The target is the YueH family protein from Robertmurraya.

Target sequence: MIFQLPIHSSEKVTDVYMNKLTSNGFIIAIPDIHWSIFLPENGTKDSHYQHILQSLMFQLFEGNAESLAKDIITLLEGQFFRR

Starting minibinder sequence: SNIRVLIAYQNEGPPHGGLTSKDKLILVVIRDGKMEDLIIVPDLTVEELEVVLEQLEAEAEEVKEYVGNPRLIEIIELNIEKVKEILEEKKAQQ

Backbone model:
């Protein structure tokens, strides 16, 4: 699945790829910033958010990491959890 | 064809998250705007690993040329090193 999210304070959007592994968890990728992450299926919304945020900060993401992490979690919940 | 290759770790944390198992590297392949089925990197053949490595090295050159983020360069080079280790182990088993 592919989505579009704003990534910096500019009006530019980036492609966000998401896929669920059948028995393991979720993969999220943003090729424009050379970033991807694996999230365990048994994680919570908060643990997933913290994992994404920490990964973006570790990579020294230049945009608003909290905003991007929050947007990613909203997409993840909308696609793979009860809405 | 337009191919992007990224590495994710099956466990928590960035590439160095304190976990050293090679079976925890996940290859993320995006071909022509679609994410392909995900492969645990140690399960790849020698031929597949050689293709992946070539693509990772091309991406490393792109990041060095157009992206001034030294942390990202370090991460990509570490991923390349891990893939090379897996490739050499598979060649030794042949």
């Amino acid at each position: 699945m592919i989505f579009q999210l704003p990534i910096h304070s500019s009006e530019k959007v980036t492609d966000v790829y998401m896929n669920k592994l059948t028995s393991n968890g979720f993969i999220i990728a943003i090729p424009d910033i050379h970033w991807s992450i694996f999230l365990p299926e048994n994680g919570t919304k908060d643990s997933h958010y913290q994992h994404i945020l920490q990964s973006l900060m570790f990579q020294l993401f230049e945009g608003n990491a909290e905003s991007l992490a929050k947007d990613i979690i909203t997409l993840l919940e909308g696609q793979f959890f009860r809405r | 064809s337009n191919i992007r290759v990224l590495i994710a770790y099956q466990n928590e944390g960035p590439p160095h998250g304190g976990l050293t198992s090679k079976d925890k590297l996940i290859l993320v392949v995006i071909r022509d705007g679609k994410m392909e089925d995900l492969i645990i990197v140690p399960d790849l053949t020698v031929e597949e690993l050689e293709v992946v490595l070539e693509q990772l090295e091309a991406e490393a050159e792109e990041v060095k040329e157009y992206v001034g983020n030294p942390r990202l360069i370090e991460i990509i080079e570490l991923n390349i090193e891990k893939v090379k280790e897996i490739l050499e182990e598979k060649k030794a088993q042949q």

All structures and outcomes here were computed, so any change in binding is a prediction and not a measurement.

The first variant, L38Y, was disfavored by the calculation. This binder loop leucine had packed against target L21 and I27, whereas tyrosine made no lasting contact, perhaps because its large, rigid ring fitted that aliphatic patch poorly. Elsewhere, binder G13 lost its backbone hydrogen bond to target H51, and binder E59 stopped packing on target H34.

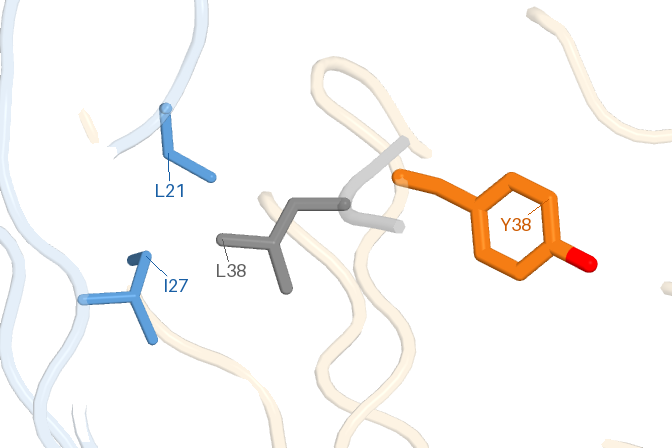
L38Y beside target L21 and I27, with the old side chain in gray, the new one in orange and target residues in blue. Only one of the repeated predictions is pictured each time, with dashes for its possible hydrogen bonds; the description keeps to bonds found in a majority of the models.

V28R was strongly disfavored. The valine, on the binder's second strand, had rested on target I27, and with arginine the complex could not be modelled with confidence. A long, charged side chain was probably hard to accommodate at this hydrophobic contact.

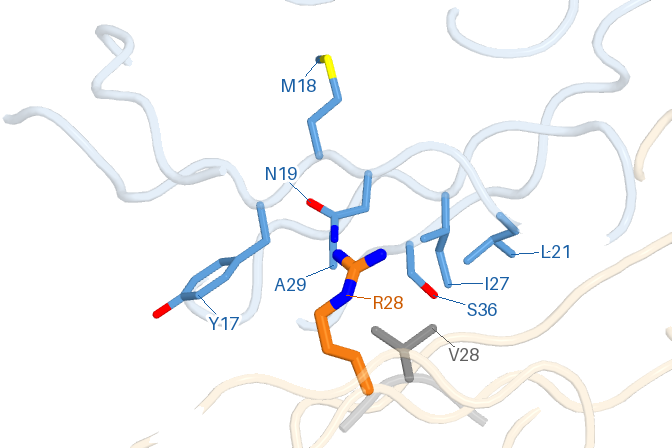
V28R among target Y17, N19, L21, I27, A29 and S36.

The calculation also weighed heavily against L6A/M35F, which yielded no reliable binding pose. Binder L6, on the first strand, had packed against target P31, H34 and W35, and M35, in a loop, against target Y17, N19 and I27. Alanine removed hydrophobic surface, while phenylalanine put a stiff ring in place of a flexible chain; either could have been responsible.

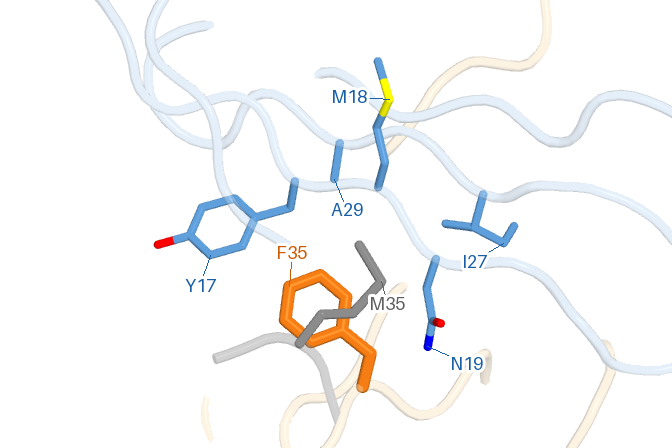
M35F near target Y17, N19 and I27, with the variant superimposed on the earlier design's pose.

Q10N, on the first strand, was strongly disfavored. Glutamine had lain against target F38, and the asparagine variant could not be placed confidently. Since asparagine keeps the amide but is one methylene shorter, reach toward the ring may have mattered.

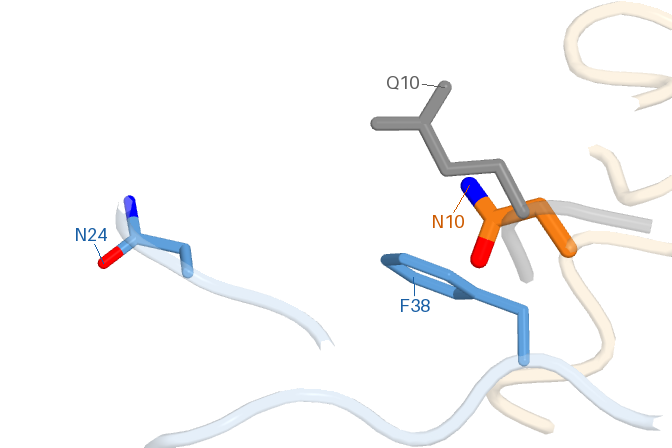
Q10N with target N24 and F38.

At the neighboring strand position, Y9I was disfavored. Tyrosine and isoleucine both only grazed target F38, so direct contacts did little to explain the result. The backbone hydrogen bond from binder G13 to target H51 disappeared again, hinting at a shift in the loop that follows this strand.

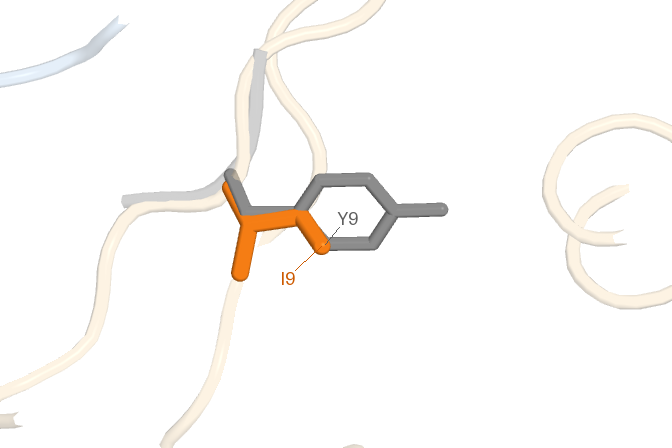
Y9I, with no target residue close enough to be drawn.

A8K/P14A was heavily disfavored and left the binding pose uncertain. Binder A8, on the first strand, had fitted against target S36 and I37, while P14, in the following loop, had no persistent contact. Lysine may have crowded a site beside the backbone hydrogen bond between binder I7 and target S36, although the loss of proline could also have altered the loop.

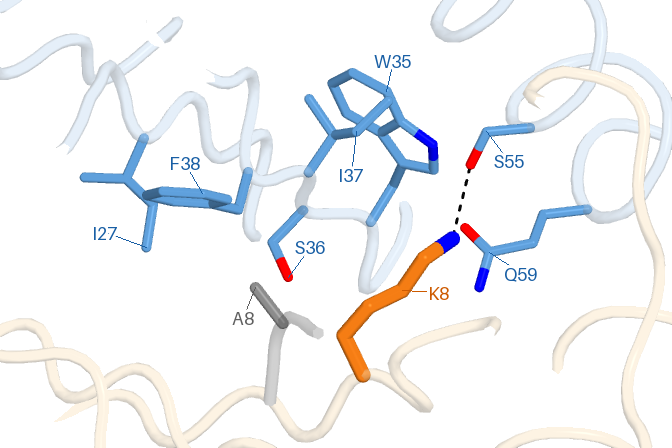
A8K among target W35, S36, I37, F38, S55 and Q59.

G17P was favored by the calculation and became the parent sequence. The loop glycine had made no consistent contact, but proline packed against target F58. Its ring offered a nonpolar surface to the phenylalanine and may also have stiffened this glycine-rich loop. The hydrogen bond between binder G13 and target H51 was lost here too, so a design could improve without it.

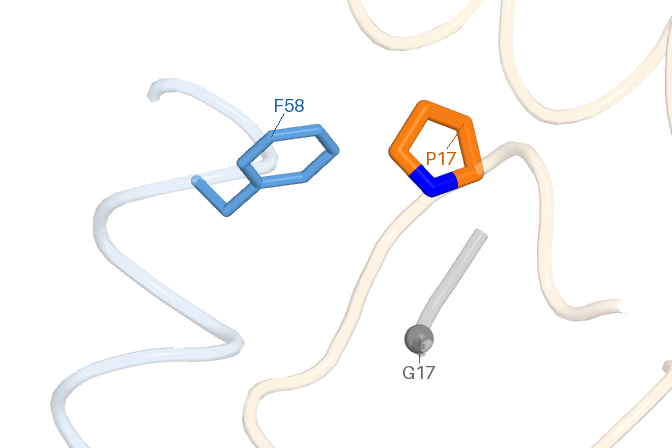
G17P and target F58, with the previous binder superimposed on the variant's pose.

On this new parent sequence, A8M/P14L was strongly disfavored. Binder A8 had packed on target S36 and I37, and P14 had only brushed target Q54; the variant gave no trustworthy pose. Lysine and methionine differ in charge but are both long, which suggested limited room at position 8. Both variants also removed P14, however, so a need for that proline would explain them equally well.

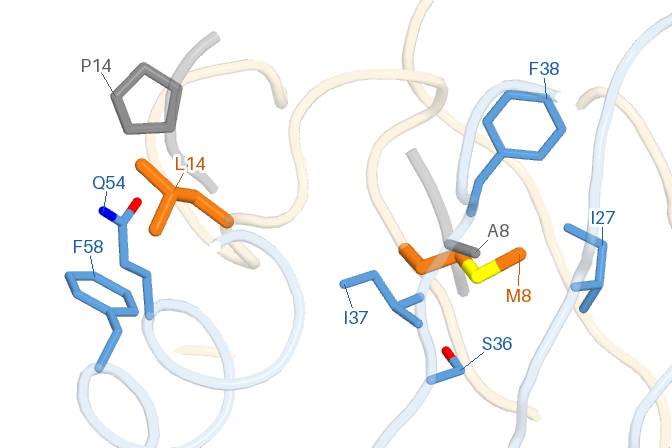
A8M/P14L near target S36, I37, F38, Q54 and F58.

The calculation was essentially indifferent to S21P, and the substitution was not kept. Neither serine nor proline at this binder loop position held a contact with the target. Unlike the proline at position 17, this one added no packing.

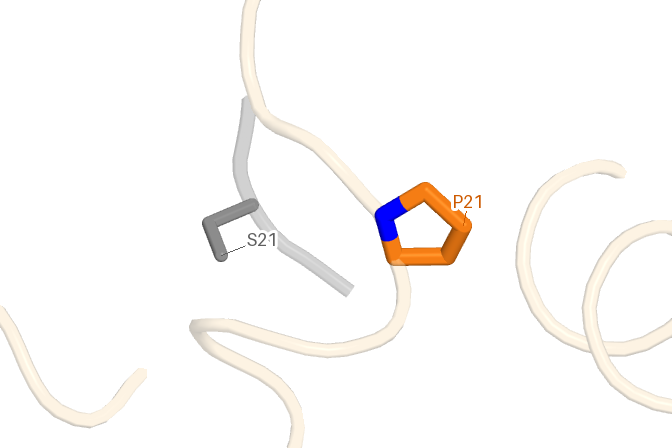
S21P, with the previous binder superimposed on the variant's pose and no target residue close enough to be drawn.

E36K/I75M was strongly disfavored, with no dependable model of the complex. Binder E36, in a loop, had been in marginal contact with target N19, whereas I75, on the second helix, had packed against target F58 and Q59. The more flexible methionine may have filled that site less well, but its effect could not be separated from the charge reversal at position 36.

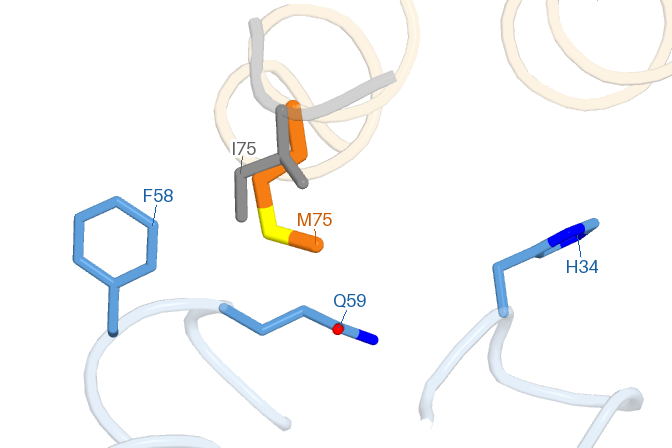
I75M facing target H34, F58 and Q59.

The calculation favored L38V/E62D, and both substitutions joined G17P in the parent sequence. By this stage binder L38 packed only on target L21, while valine engaged both L21 and I27. Position 62, on the binder's first helix, had no stable contact as either glutamate or aspartate. A compact aliphatic residue suiting this patch would fit both this result and L38Y, though valine was never tested alone.

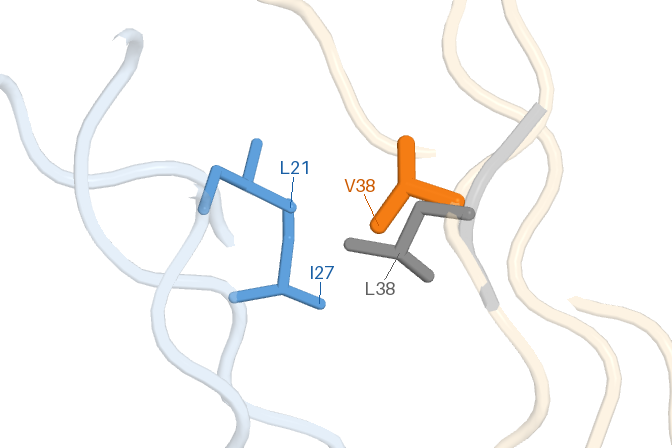
L38V against target L21 and I27.

Y9E/Q10L, on the first strand, was strongly disfavored. The contacts did not show why: leucine packed on target F38 as glutamine had, and glutamate grazed that ring as tyrosine had. Together with Y9I and Q10N, the result suggested that Y9 and Q10 did more than touch the target, perhaps supporting the binder's local structure.

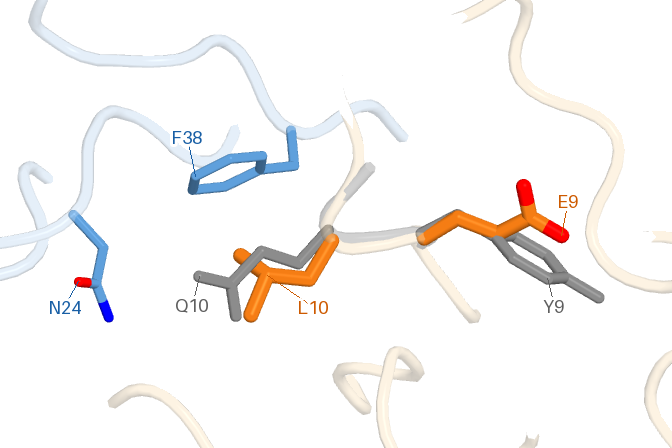
Y9E/Q10L with target N24 and F38.

V51E/V52A was neither favored nor disfavored, and the parent sequence stayed as it was. Both positions lay on the binder's first helix and had no regular contact with the target before or after. The added charge and reduced bulk were apparently tolerated there.

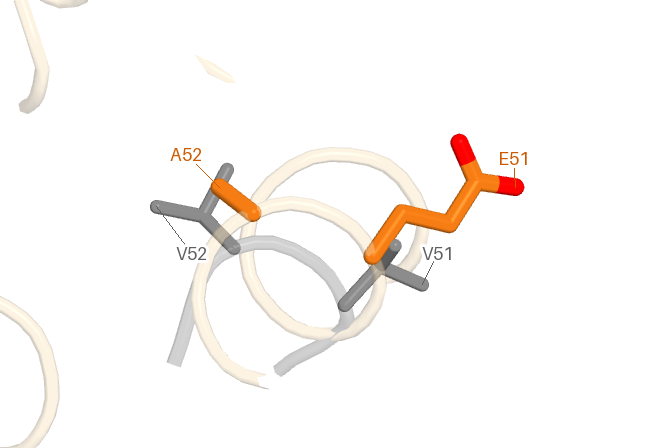
V51E/V52A, with no target residue close enough to be drawn.

N11K/D37S, which changed two binder loops, was heavily disfavored. N11 had lightly touched target F38 and lysine did not, while position 37 made no sustained contact in either form. Such small differences did not account for the outcome. Altered loop geometry or the shift toward positive charge may have contributed.

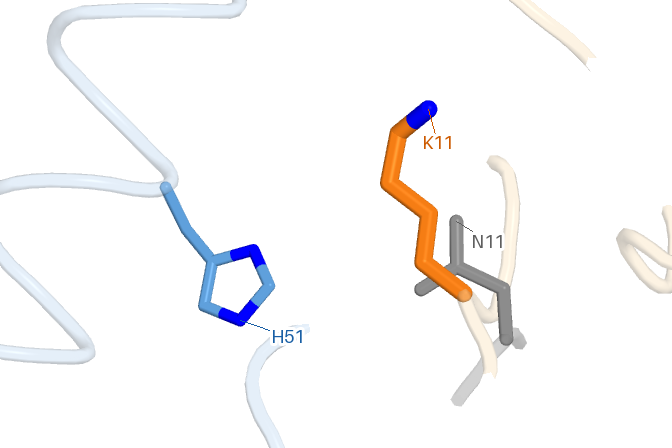
N11K and target H51.

The calculation strongly disfavored I73L, on the binder's second helix. The isoleucine had no steady contact with the target, yet the leucine variant had no convincing pose. The cause was presumably indirect: moving the side-chain branch may have disturbed a helix that presented R71, L72 and I75 to the target.

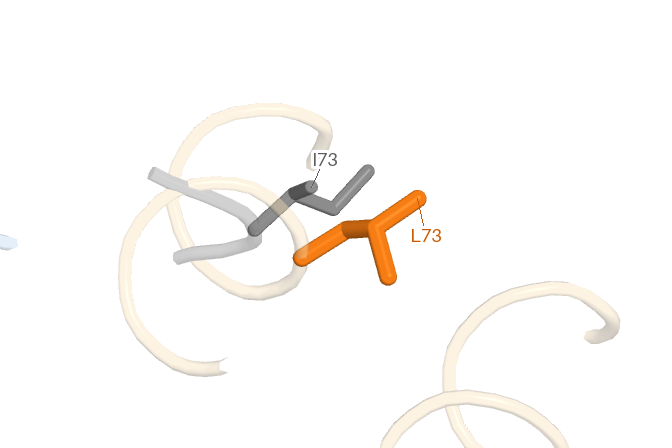
I73L, with no target residue close enough to be drawn.

V28I/Q55G was disfavored. On the second strand, isoleucine packed against target I27 just as valine had, and position 55, on the first helix, stayed out of contact. The contacts therefore left the result unexplained. The extra carbon may have crowded position 28, or glycine may have weakened the helix.

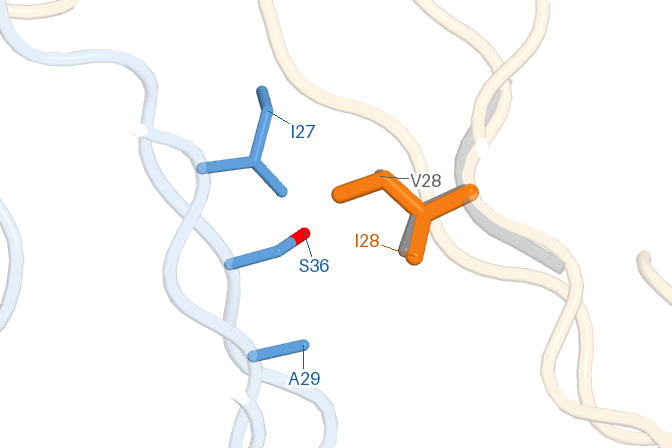
V28I beside target I27, A29 and S36.

I73L/I75E, both on the second helix, was strongly disfavored. Position 73 remained off the interface, but glutamate at 75 gave up isoleucine's packing on target F58 and only skimmed target Q59. Binder R71 also stopped packing against Q59. A carboxylate is a poor substitute for hydrocarbon beside an aromatic ring, but I73L alone had already been strongly disfavored, so the glutamate's share was unclear.

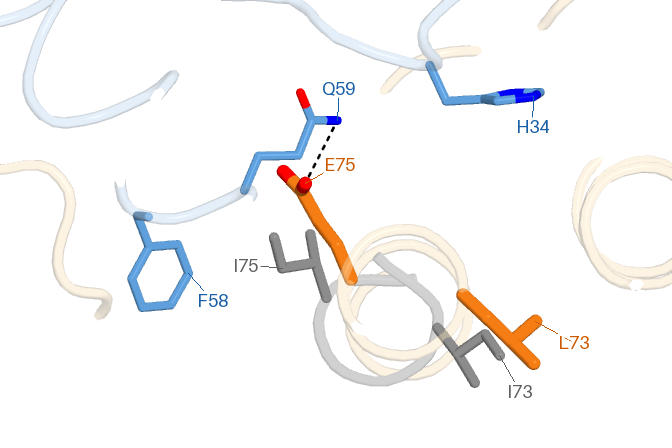
I73L/I75E with target H34, F58 and Q59.

P15S left the prediction about where it was and was not carried forward. This loop proline had packed on target F58 in the starting design but had no lasting contact in the parent sequence, and serine merely brushed target H51. With binder P17 against F58, the ring at position 15 was apparently dispensable.

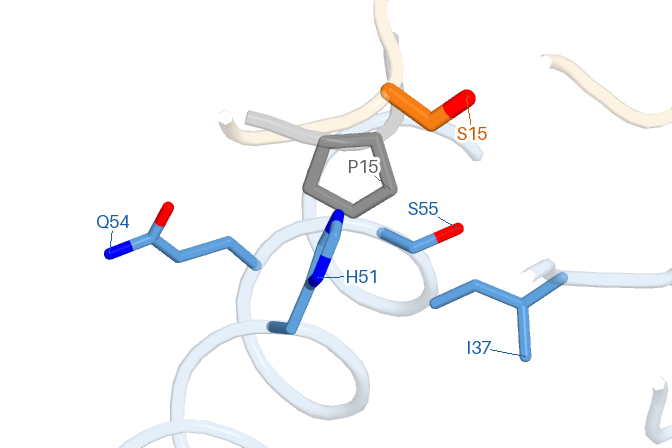
P15S near target I37, H51, Q54 and S55.

R4F/E59Y was strongly disfavored by the calculation and produced no credible pose. Binder R4, on the first strand, had packed on target P31 and hydrogen bonded to both its backbone and target H34. Binder E59, on the first helix, by now made only slight contact with H34. Phenylalanine cannot form arginine's side-chain hydrogen bonds, a plausible cause, although the added tyrosine could also have crowded this loop of the target.

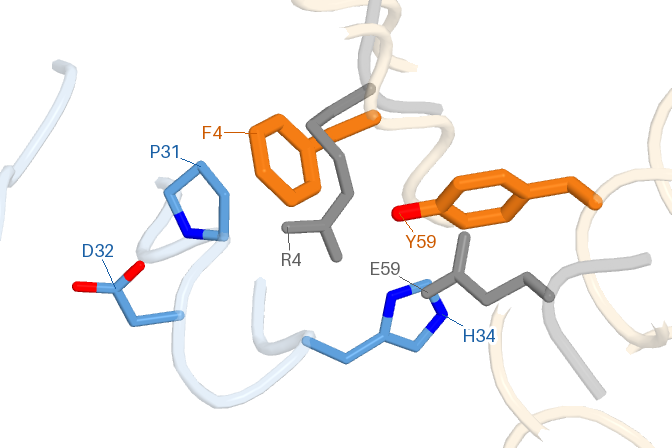
R4F/E59Y with target P31, D32 and H34.

The best design overall was G17P/L38V/E62D. The calculation strongly favored it over the starting design, and its interface was predicted with confidence.

Final sequence: SNIRVLIAYQNEGPPHPGLTSKDKLILVVIRDGKMEDVIIVPDLTVEELEVVLEQLEAEAEDVKEYVGNPRLIEIIELNIEKVKEILEEKKAQQ

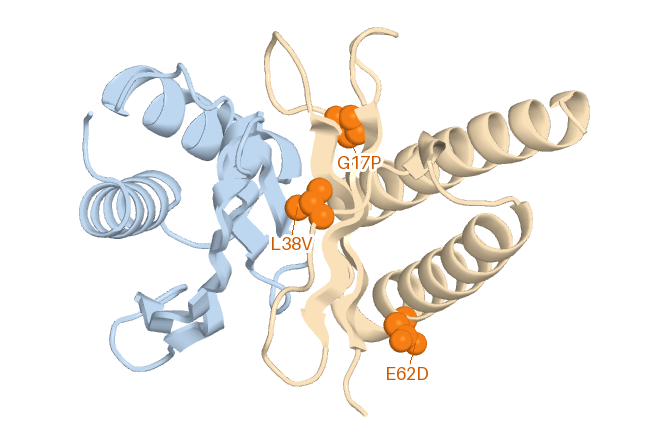
The final complex, with the target in pale blue, the binder in pale orange and the side chains of G17P/L38V/E62D as orange spheres.

For this target, the predictions favor a binder strand running along target W35 to F38, with a backbone hydrogen bond from binder I7 to target S36. The preferred strand has a hydrogen bond donor, R4, at target P31 and H34, a sizeable hydrophobe, L6, across P31 to S36, a small A8 against S36 and I37, and Q10 on F38. Of these, only Q10 was changed alone.

The target surface formed by Y17, N19, L21 and I27 is best matched by aliphatic residues and methionine, supplied by binder I26, V28, I30, M35 and V38. The predictions favor compact side chains at 28 and 38, and argue against arginine at the former and tyrosine at the latter.

Target F58 and Q59 form the other main patch. The favored design covers F58 with loop residues H16 and P17, the proline being the only substitution that helped on its own. Binder N69 and R71 hydrogen bond to the backbone of target Q59 and F58, respectively, while R71, L72 and I75 pack on this patch and V63 and L72 on target H34.

The calculation also favors leaving binder Y9 and I73 alone, although they make little or no contact. With less certainty, because the substitutions came in pairs, it argues against lengthening A8 or removing P14, shrinking L6, and replacing R4 or I75. Binder positions 15, 21, 51 and 52 tolerated the substitutions tried, without any predicted gain.